# Fitting an antibody to LYR motif-containing protein 9

How can one binder satisfy opposite charges and a greasy patch at once? This site on LYR motif-containing protein 9 places an acidic loop beside a helix bearing arginines and histidines, with hydrophobic side chains close by.

Target sequence: MAPLPGAELVQRPLQLYRYLLCCCRQLPTQGIQEHYKHAVRQSFRVHADEDNPERIQQIIKRAIEDADWVMNKYRKQH

Starting antibody Fv: VH: EVQLVESGGGLVQPGGSLRLSCAASGFTRRISSMHWVRQAPGKGLEWVAYISTSLGFIYYADSVKGRFTISADTSKNTAYLQMNSLRAEDTAVYYCARLRGPDEGGHGGLHYWGQGTLVTVSS VL: DIQMTQSPSSLSASVGDRVTITCRASQSIYDDLAWYQQKPGKAPKLLIYSATSLQSGVPSRFSGSRSGTDFTLTISSLQPEDFATYYCQQYEDYPWTFGQGTKVEIK

Backbone model:
């Protein structure tokens, strides 16, 4: 299951960025939120010149799957 | 040889406009991202703007937001800074700069810099 | 916005001295800090990235360290060519911001 509603609408990197930051805000503590926000920012700096459409879509798919895994991890800890 | 070259600087009156260009050459990938950093005479460095056309990111410093527009043409390996409503405090040397990419072993920091182009805003 | 407070604003030292420049971030930036050297009339040159990593081609007398939000650039044995202005810069979040700079003068 997607971590938040609207995952299916994420097709472009900026949409992914905004979506992942929204996911971070749902995490249970400020420390965990800031940890994952940092990871998101770092990842997007690394990919600033990626322009292959197929690779971009693969990255988006994996990022949403990883966000779902992280969100479920901390959901179970409440 | 990797190179960034700025052009388009000059003297302009307050309220005027200039367009700066940053031509990139020698990079193994075509560029789709660029930073602009400026330095007023005798002063420190100020980050101005960033674009990545592949990410769809555009960010500005508050001091230039609404007046400056950053753009890039990846097919020409060139980035631009359109500067409108220029003020005296915009007087500076303007640099374009970029990170080393992951295929170059880079992780952060602005490694590539142009030589700078001087913009003077004066009556 | 993340403020970078750099100190001192200037210093004078002799060749061979150990020089330390500090930079404090107004909030956590992790290791997303760079140090630059700038000589008059020239573009900045990246010295350190990721707070502690030495850029290739930079002499080993330069080093960076981090303690929380406090960052330090150290020149272990100052050389005549190290006369320059040094800047820290965070790249954790937009807008990216620089410290105000430290001018190092050789006696």
């Amino acid at each position: 299951m997607a971590p938040l509603p609207g995952a299916e609408l994420v097709q472009r990197p900026l949409q992914l960025y905004r979506y992942l930051l929204c996911c971070c805000r749902q995490l249970p503590t400020q420390g965990i939120q800031e940890h994952y926000k940092h990871a998101v920012r770092q990842s997007f700096r690394v990919h600033a010149d990626e322009d292959n459409p197929e690779r971009i879509q693969q990255i988006i798919k994996r990022a949403i799957e990883d966000a779902d895994w992280v969100m479920n991890k901390y959901r179970k800890q409440h | 040889e990797v190179q960034l070259v700025e052009s388009g600087g000059g003297l302009v009156q307050p309220g005027g406009s200039l367009r700066l260009s940053c031509a990139a050459s020698g990079f193994t990938r075509r560029i789709s991202s660029m930073h602009w950093v400026r330095q007023a005479p005798g002063k420190g460095l100020e980050w101005v703007a960033y674009i990545s056309t592949s990410l769809g990111f555009i960010y500005y410093a508050d001091s230039v937001k609404g007046r400056f527009t950053i753009s890039a043409d990846t097919s020409k390996n060139t980035a631009y800074l359109q500067m409108n409503s220029l003020r005296a405090e915009d007087t500076a040397v303007y640099y374009c700069a970029r990170l080393r990419g992951p295929d170059e072993g880079g992780h952060g920091g602005l490694h590539y810099w142009g030589q700078g182009t001087l913009v003077t805003v004066s009556s | 916005d993340i403020q970078m407070t750099q100190s001192p604003s200037s210093l004078s030292a002799s060749v061979g001295d150990r020089v330390t420049i500090t930079c404090r971030a107004s909030q956590s930036i992790y290791d997303d800090l760079a140090w630059y050297q700038q000589k008059p009339g020239k573009a900045p040159k990246l010295l350190i990235y990721s707070a502690t990593s030495l850029q290739s081609g930079v002499p080993s007398r330069f080093s960076g360290s981090r303690s929380g939000t406090d960052f330090t650039l150290t020149i272990s044995s100052l050389q005549p060519e190290d006369f320059a202005t040094y800047y820290c810069q965070q790249y954790e979040d937009y807008p990216w911001t620089f410290g105000q700079g430290t001018k190092v003068e050789i006696k």

Numbering is sequential along each chain, and binder residues are marked VH or VL. Initially, VH meets the target's Ala48–Glu50 loop and the patch around Phe44, while VL faces target His38, Arg41 and Arg45.

Every complex here is modeled, and every binding outcome is predicted from those models, not measured.

## What does VH Arg29His/VL Tyr91Asp do?

This candidate is expected to leave affinity about unchanged. VH His29 gives up the salt bridge to target Glu50, while VL Asp91 trades packing against target Arg45 for a salt bridge and keeps the backbone hydrogen bond. Loss and gain may cancel, and the starting design stays.

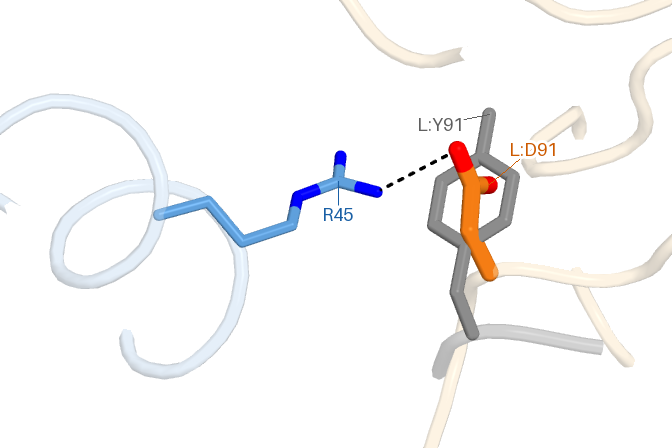
VL Tyr91Asp beside target Arg45, with the old side chain gray, the new one orange and the target blue. Here and below, any dashes link polar atoms that lie close in one sampled model; the description keeps to bonds found in a majority of the models.

## How does VL Tyr30Phe/Ser53Asn fare?

The pair is expected to enhance affinity and becomes the best design so far. Without its hydroxyl, VL residue 30 loses a hydrogen bond to the backbone of target Glu34 but still rests against target His38. VL residue 53 makes no lasting contact in either form, so the contacts leave the gain unexplained.

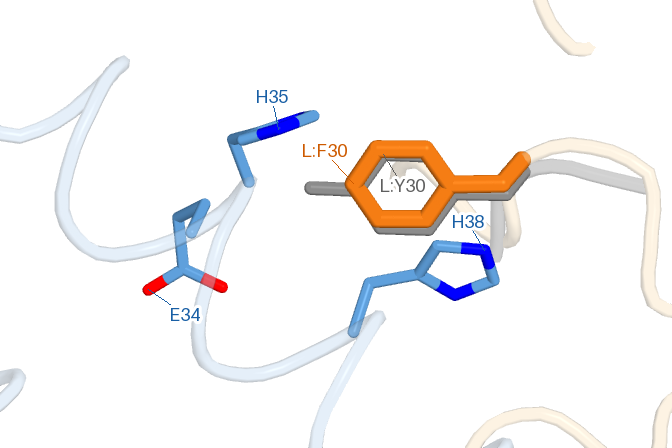
VL Tyr30Phe near target Glu34, His35 and His38.

## What about VH Arg29Lys/Ser54Ile?

These replacements are expected to reduce affinity and are dropped. VH Lys29 preserves the salt bridge to target Glu50. VH Ile54 lies along target Asp49, Glu50 and Asp51 but cannot make serine's hydrogen bond to the Glu50 backbone. Hydrocarbon may be a poor substitute beside so polar a loop.

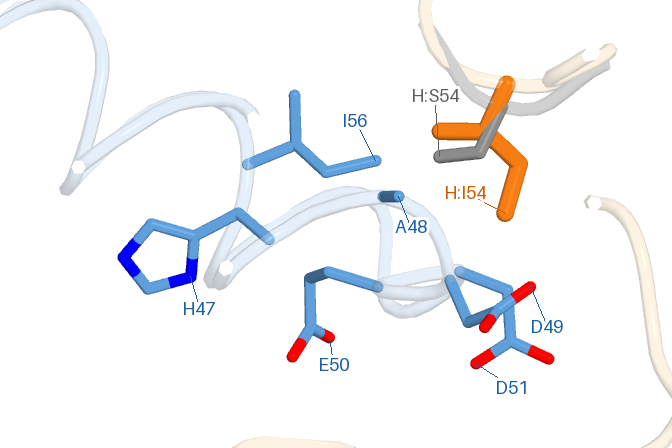
VH Ser54Ile beside target Asp49, Glu50 and Asp51.

## What follows from VH Ser54Lys/VL Phe30Tyr?

This combination is expected to reduce affinity sharply, and no reliable bound arrangement emerges. VL Tyr30 was accommodated in the starting design, so suspicion falls on VH Lys54. Despite its complementary charge, lysine may be too long for serine's place against the acidic loop.

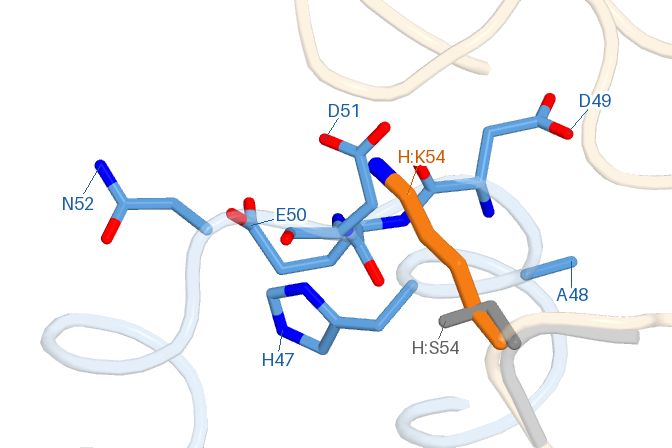
VH Ser54Lys, laid onto the earlier design's pose, near target Asp49, Glu50 and Asp51.

## How does VH Gly56Gln/VL Asp93Glu compare?

It is expected to reduce affinity greatly, leaving the binder's placement uncertain. VH Gly56 only grazes target Leu14, while VL Asp93 forms a salt bridge with target Arg41. Glutamine might strain the binder's loop, or the longer acid might misalign the charge pair.

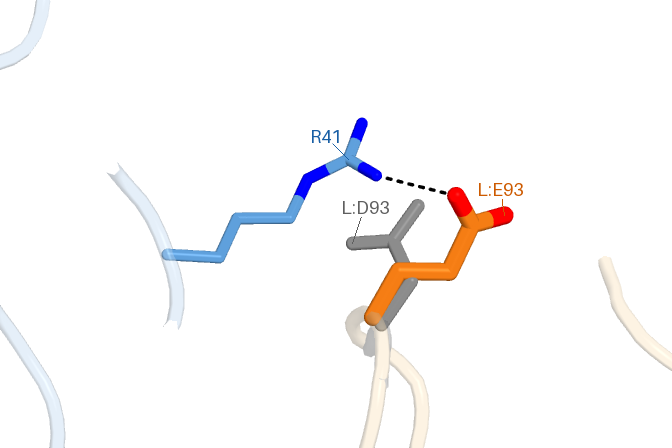
VL Asp93Glu beside target Arg41.

## What happens with VH Ile31Val/Ser33Lys?

A large reduction in affinity is expected, with no dependable complex to inspect. VH Ile31 hardly reaches the target, whereas VH Ser33 nestles against target Ala48 and hydrogen-bonds to Asp49 through both backbone and side chain. Lysine plausibly overfills that space.

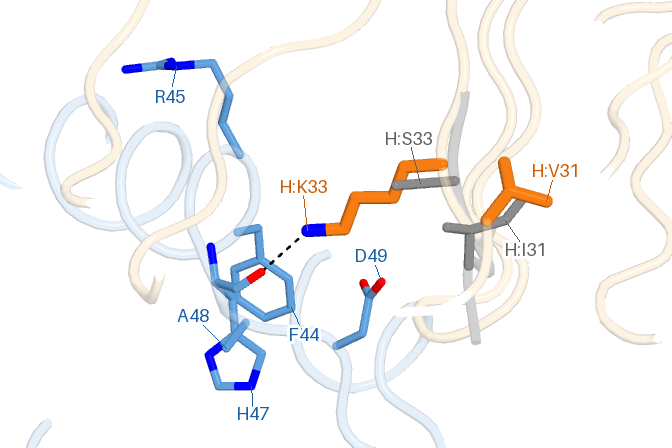
VH Ile31Val/Ser33Lys near target Ala48 and Asp49.

## Where does VL Phe30Glu/Trp96Phe lead?

The candidate is expected to reduce affinity substantially, and its binding geometry is unresolved. It removes the ring lying against target His38 and shrinks the one against target Arg45. Aromatic faces suit both of these flat side chains, so either loss could matter.

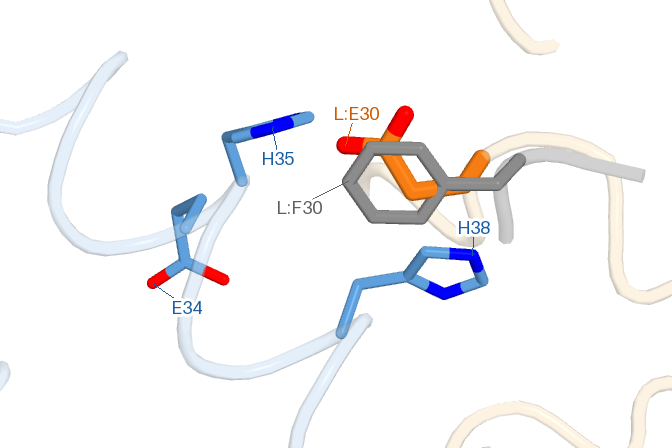
VL Phe30Glu near target Glu34, His35 and His38.

## What is the effect of VH Ser54His/VL Glu92Arg?

Together they are expected to reduce affinity steeply, and the model cannot place the binder with confidence. VL Glu92 ordinarily hydrogen-bonds to target His38 and pairs with target Arg41, which an arginine would probably repel. VH His54 also adds bulk beside the acidic loop.

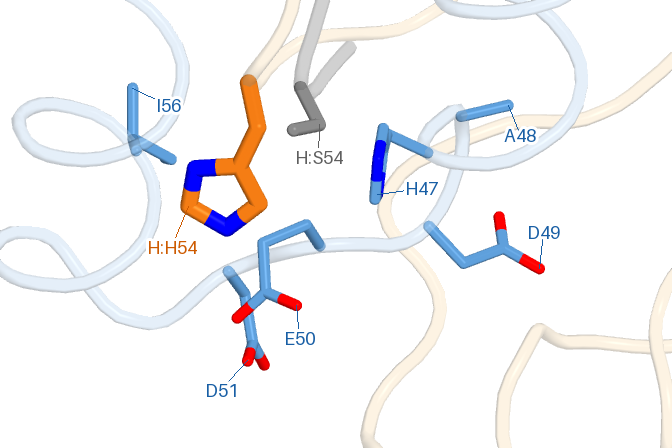
VH Ser54His beside target Ala48, Asp49 and Glu50.

## What comes of VH Ser32Leu/Gly101Arg?

This pair is expected to enhance affinity, and both replacements carry forward. VH Leu32 keeps the backbone hydrogen bond to target Asp49 and adds packing against Asp49 and Asp51. VH Arg101 also reaches target Asp49, which glycine did not steadily touch. The broader contact may outweigh the lost salt bridge between VH Arg29 and target Glu50.

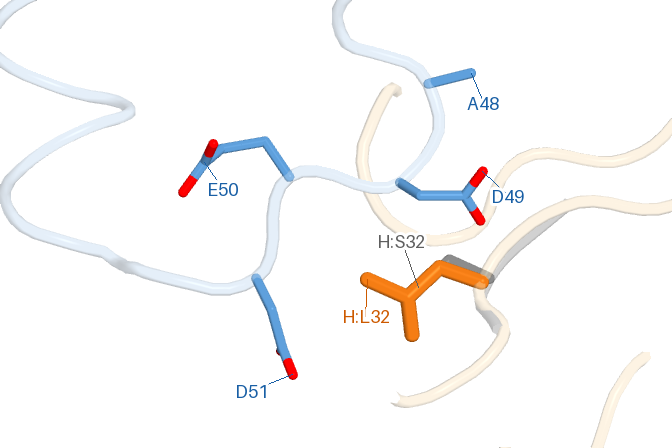
VH Ser32Leu beside target Asp49 and Asp51.

## How does VH Arg30Pro/Leu32Pro turn out?

The prolines are expected to reduce affinity severely. VH residue 30 loses its salt bridge to target Asp51. VH Pro32 still touches target Asp49 but loses the backbone hydrogen bond, consistent with proline having no amide hydrogen. VH His107 also parts from target Val46.

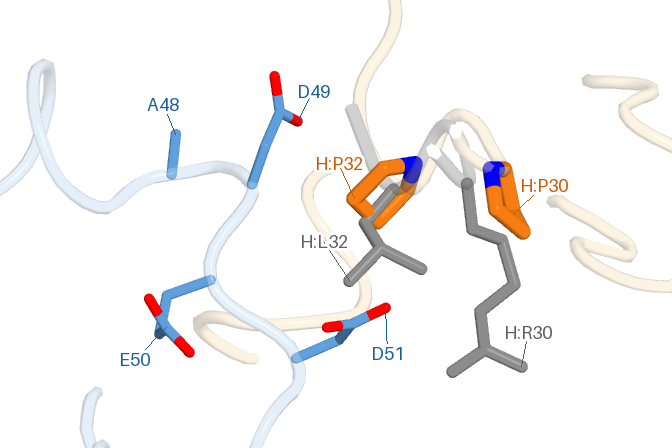
VH Arg30Pro/Leu32Pro near target Asp49, Glu50 and Asp51.

## What does VH Ser54Tyr/VL Tyr91Trp bring?

Expected affinity is greatly reduced, and no trustworthy pose results. Both positions sit close to the target, VH Ser54 against Asp49 and Glu50, and VL Tyr91 against Arg45. Larger side chains may crowd either spot.

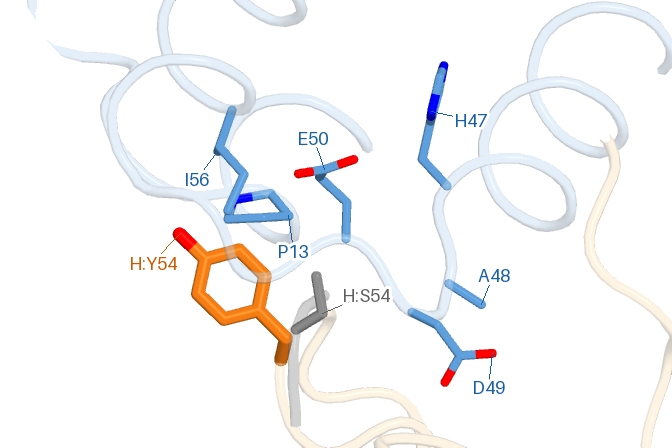
VH Ser54Tyr, laid onto the earlier design's pose, near target Ala48, Asp49 and Glu50.

## And VH Ile31Val/Phe57Tyr?

Affinity is expected to stay much the same, so neither is kept. VH Val31 skims target Asp49 as isoleucine did. VH Tyr57 retains target Leu14 but leaves Tyr17 and Phe44, and VH Leu55 loses its backbone hydrogen bond to target Leu14. Why these losses cost so little is unclear.

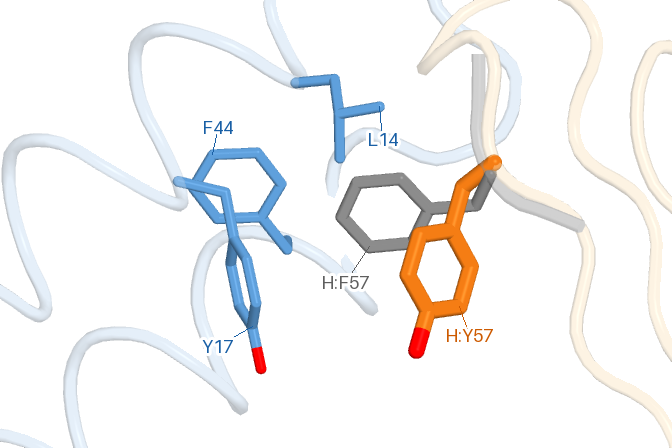
VH Phe57Tyr with target Leu14, Tyr17 and Phe44.

## How does VH Ser33Pro/Ser52Gly perform?

This candidate is expected to reduce affinity drastically and yields no convincing complex. VH Ser33 hydrogen-bonds to target Asp49, and VH Ser52 to the backbone of target Ala48. Removing both hydroxyls probably loosens the hold on that loop.

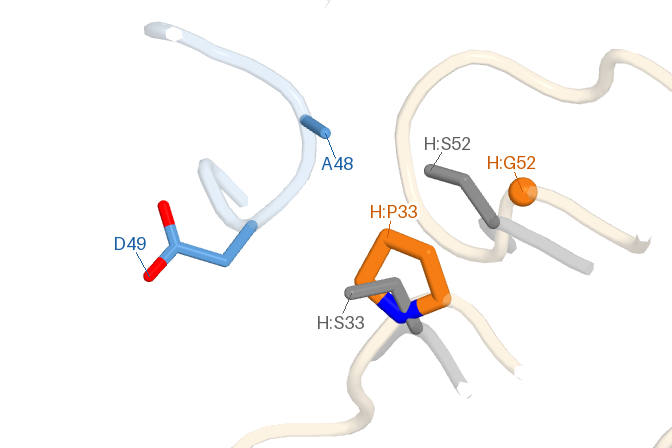
VH Ser33Pro/Ser52Gly beside target Ala48 and Asp49.

## What changes with VH Ser33Asn/Arg101Ser?

These are expected to reduce affinity by a wide margin. VH Asn33 hydrogen-bonds to target Ala48 and Asp49, but VH residues 32 and 33 lose their backbone bonds to Asp49, which VH Ser101 scarcely reaches. The bridge from VH Arg30 to target Asp51 also breaks. New loop contacts from VH Arg29 and Ile31 apparently cannot compensate.

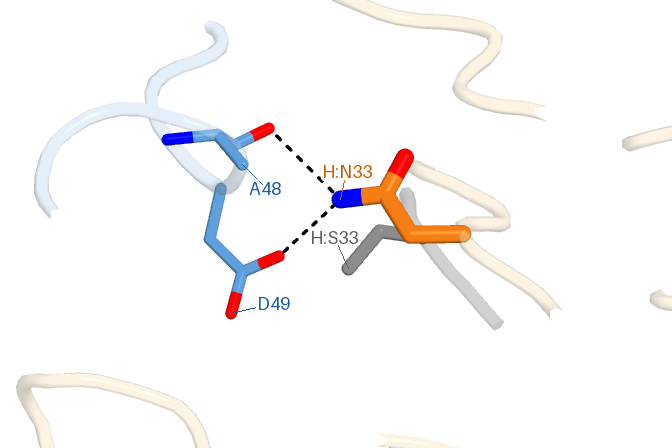
VH Ser33Asn beside target Ala48 and Asp49.

## What results from VH Leu32Ile/VL Asp32Val?

The pair is expected to reduce affinity. VH Ile32 still lies against target Asp49 and Asp51 but lacks the backbone hydrogen bond, and VL Val32 forfeits the salt bridge to target Arg45. Either loss could contribute, even though VH Ser54 gains a hydrogen bond to target Ala48.

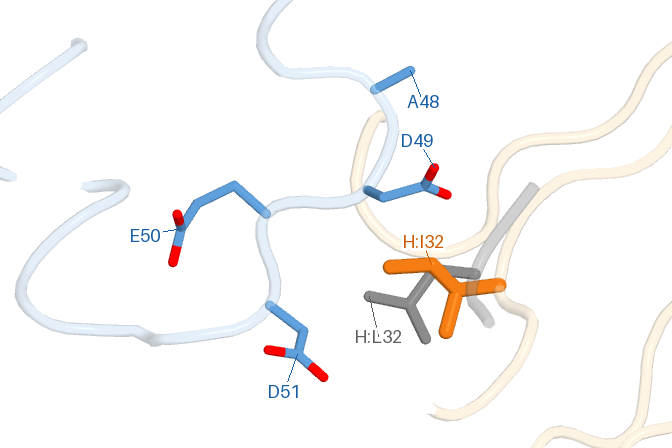
VH Leu32Ile beside target Asp49 and Asp51.

## How does VH Leu55Thr/Phe57Met do?

It is expected to enhance affinity and becomes the best design so far. VH Thr55 keeps target Pro13 and Phe44 but gives up Ala48 and the backbone bond to Leu14. VH Met57 keeps target Tyr17 and Phe44 while leaving Leu14. Lost contacts do not explain a gain, though smaller or more flexible side chains might settle more comfortably.

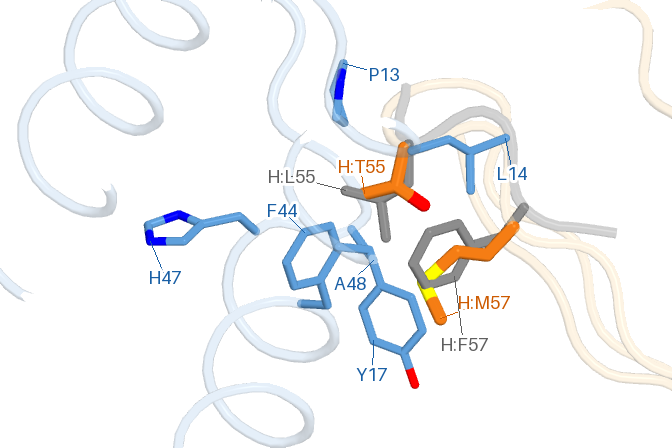
VH Leu55Thr/Phe57Met among target Pro13, Leu14, Tyr17 and Phe44.

## What about VH Pro102Tyr/VL Phe30His?

This candidate is expected to reduce affinity strongly, and its pose is uncertain. Tyrosine may not fit where compact VH Pro102 meets target Val46, and VL His30 may pack less well than phenylalanine against target His35 and His38.

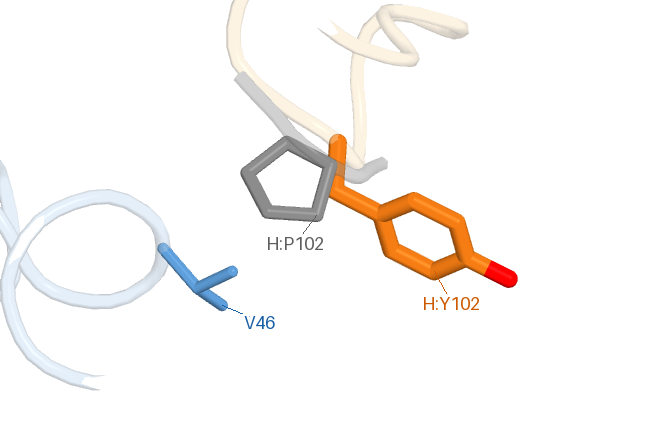
VH Pro102Tyr, laid onto the earlier design's pose, near target Val46.

## The design with VH Ser32Leu/Leu55Thr/Phe57Met/Gly101Arg and VL Tyr30Phe/Ser53Asn

The best design overall has a confidently modeled interface, and its replacements are expected to enhance affinity greatly over the start. They arrive in pairs, so none earns individual credit, and VH Arg101 and VL Asn53 show no steady contact in the final complex.

Final sequence: VH: EVQLVESGGGLVQPGGSLRLSCAASGFTRRILSMHWVRQAPGKGLEWVAYISTSTGMIYYADSVKGRFTISADTSKNTAYLQMNSLRAEDTAVYYCARLRRPDEGGHGGLHYWGQGTLVTVSS VL: DIQMTQSPSSLSASVGDRVTITCRASQSIFDDLAWYQQKPGKAPKLLIYSATNLQSGVPSRFSGSRSGTDFTLTISSLQPEDFATYYCQQYEDYPWTFGQGTKVEIK

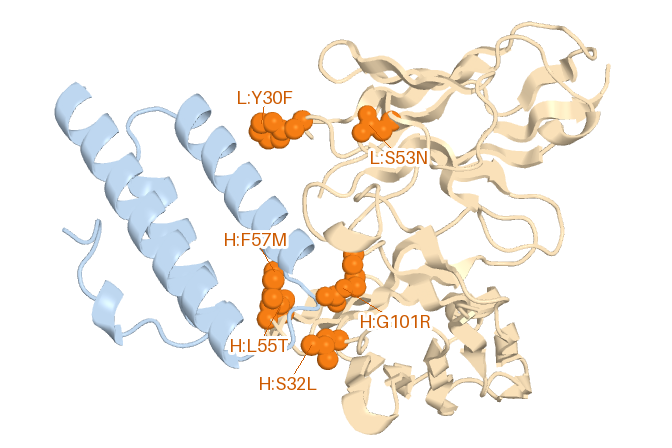
The whole final complex, with the target pale blue, the binder pale orange and side chains that differ from the start as orange spheres.

## What this target wants

At the target's Ala48–Asp51 loop, the predictions favor small hydrogen-bonding serines at VH 33, 52 and 54, with VH Leu32 supplying packing and a backbone bond. VH Arg30 and Arg98 balance target Asp51 and Asp49, respectively.

Along the basic helix, they favor acids and aromatics. VL Asp32 pairs with target Arg45, and VL Glu92 and Asp93 with target Arg41. VL Tyr91 and Trp96 lean on target Arg45, while VL Phe30 covers target His35 and His38. Moderately sized VH Thr55 and Met57 suit the patch around target Phe44, and VH Pro102 and His107 meet target Val46.

With the caution that paired replacements blur the cause, the predictions favor avoiding bulk at VH 33 and 54, prolines at VH 30, 32 and 33, and removal of the VL acids that face the target's arginines.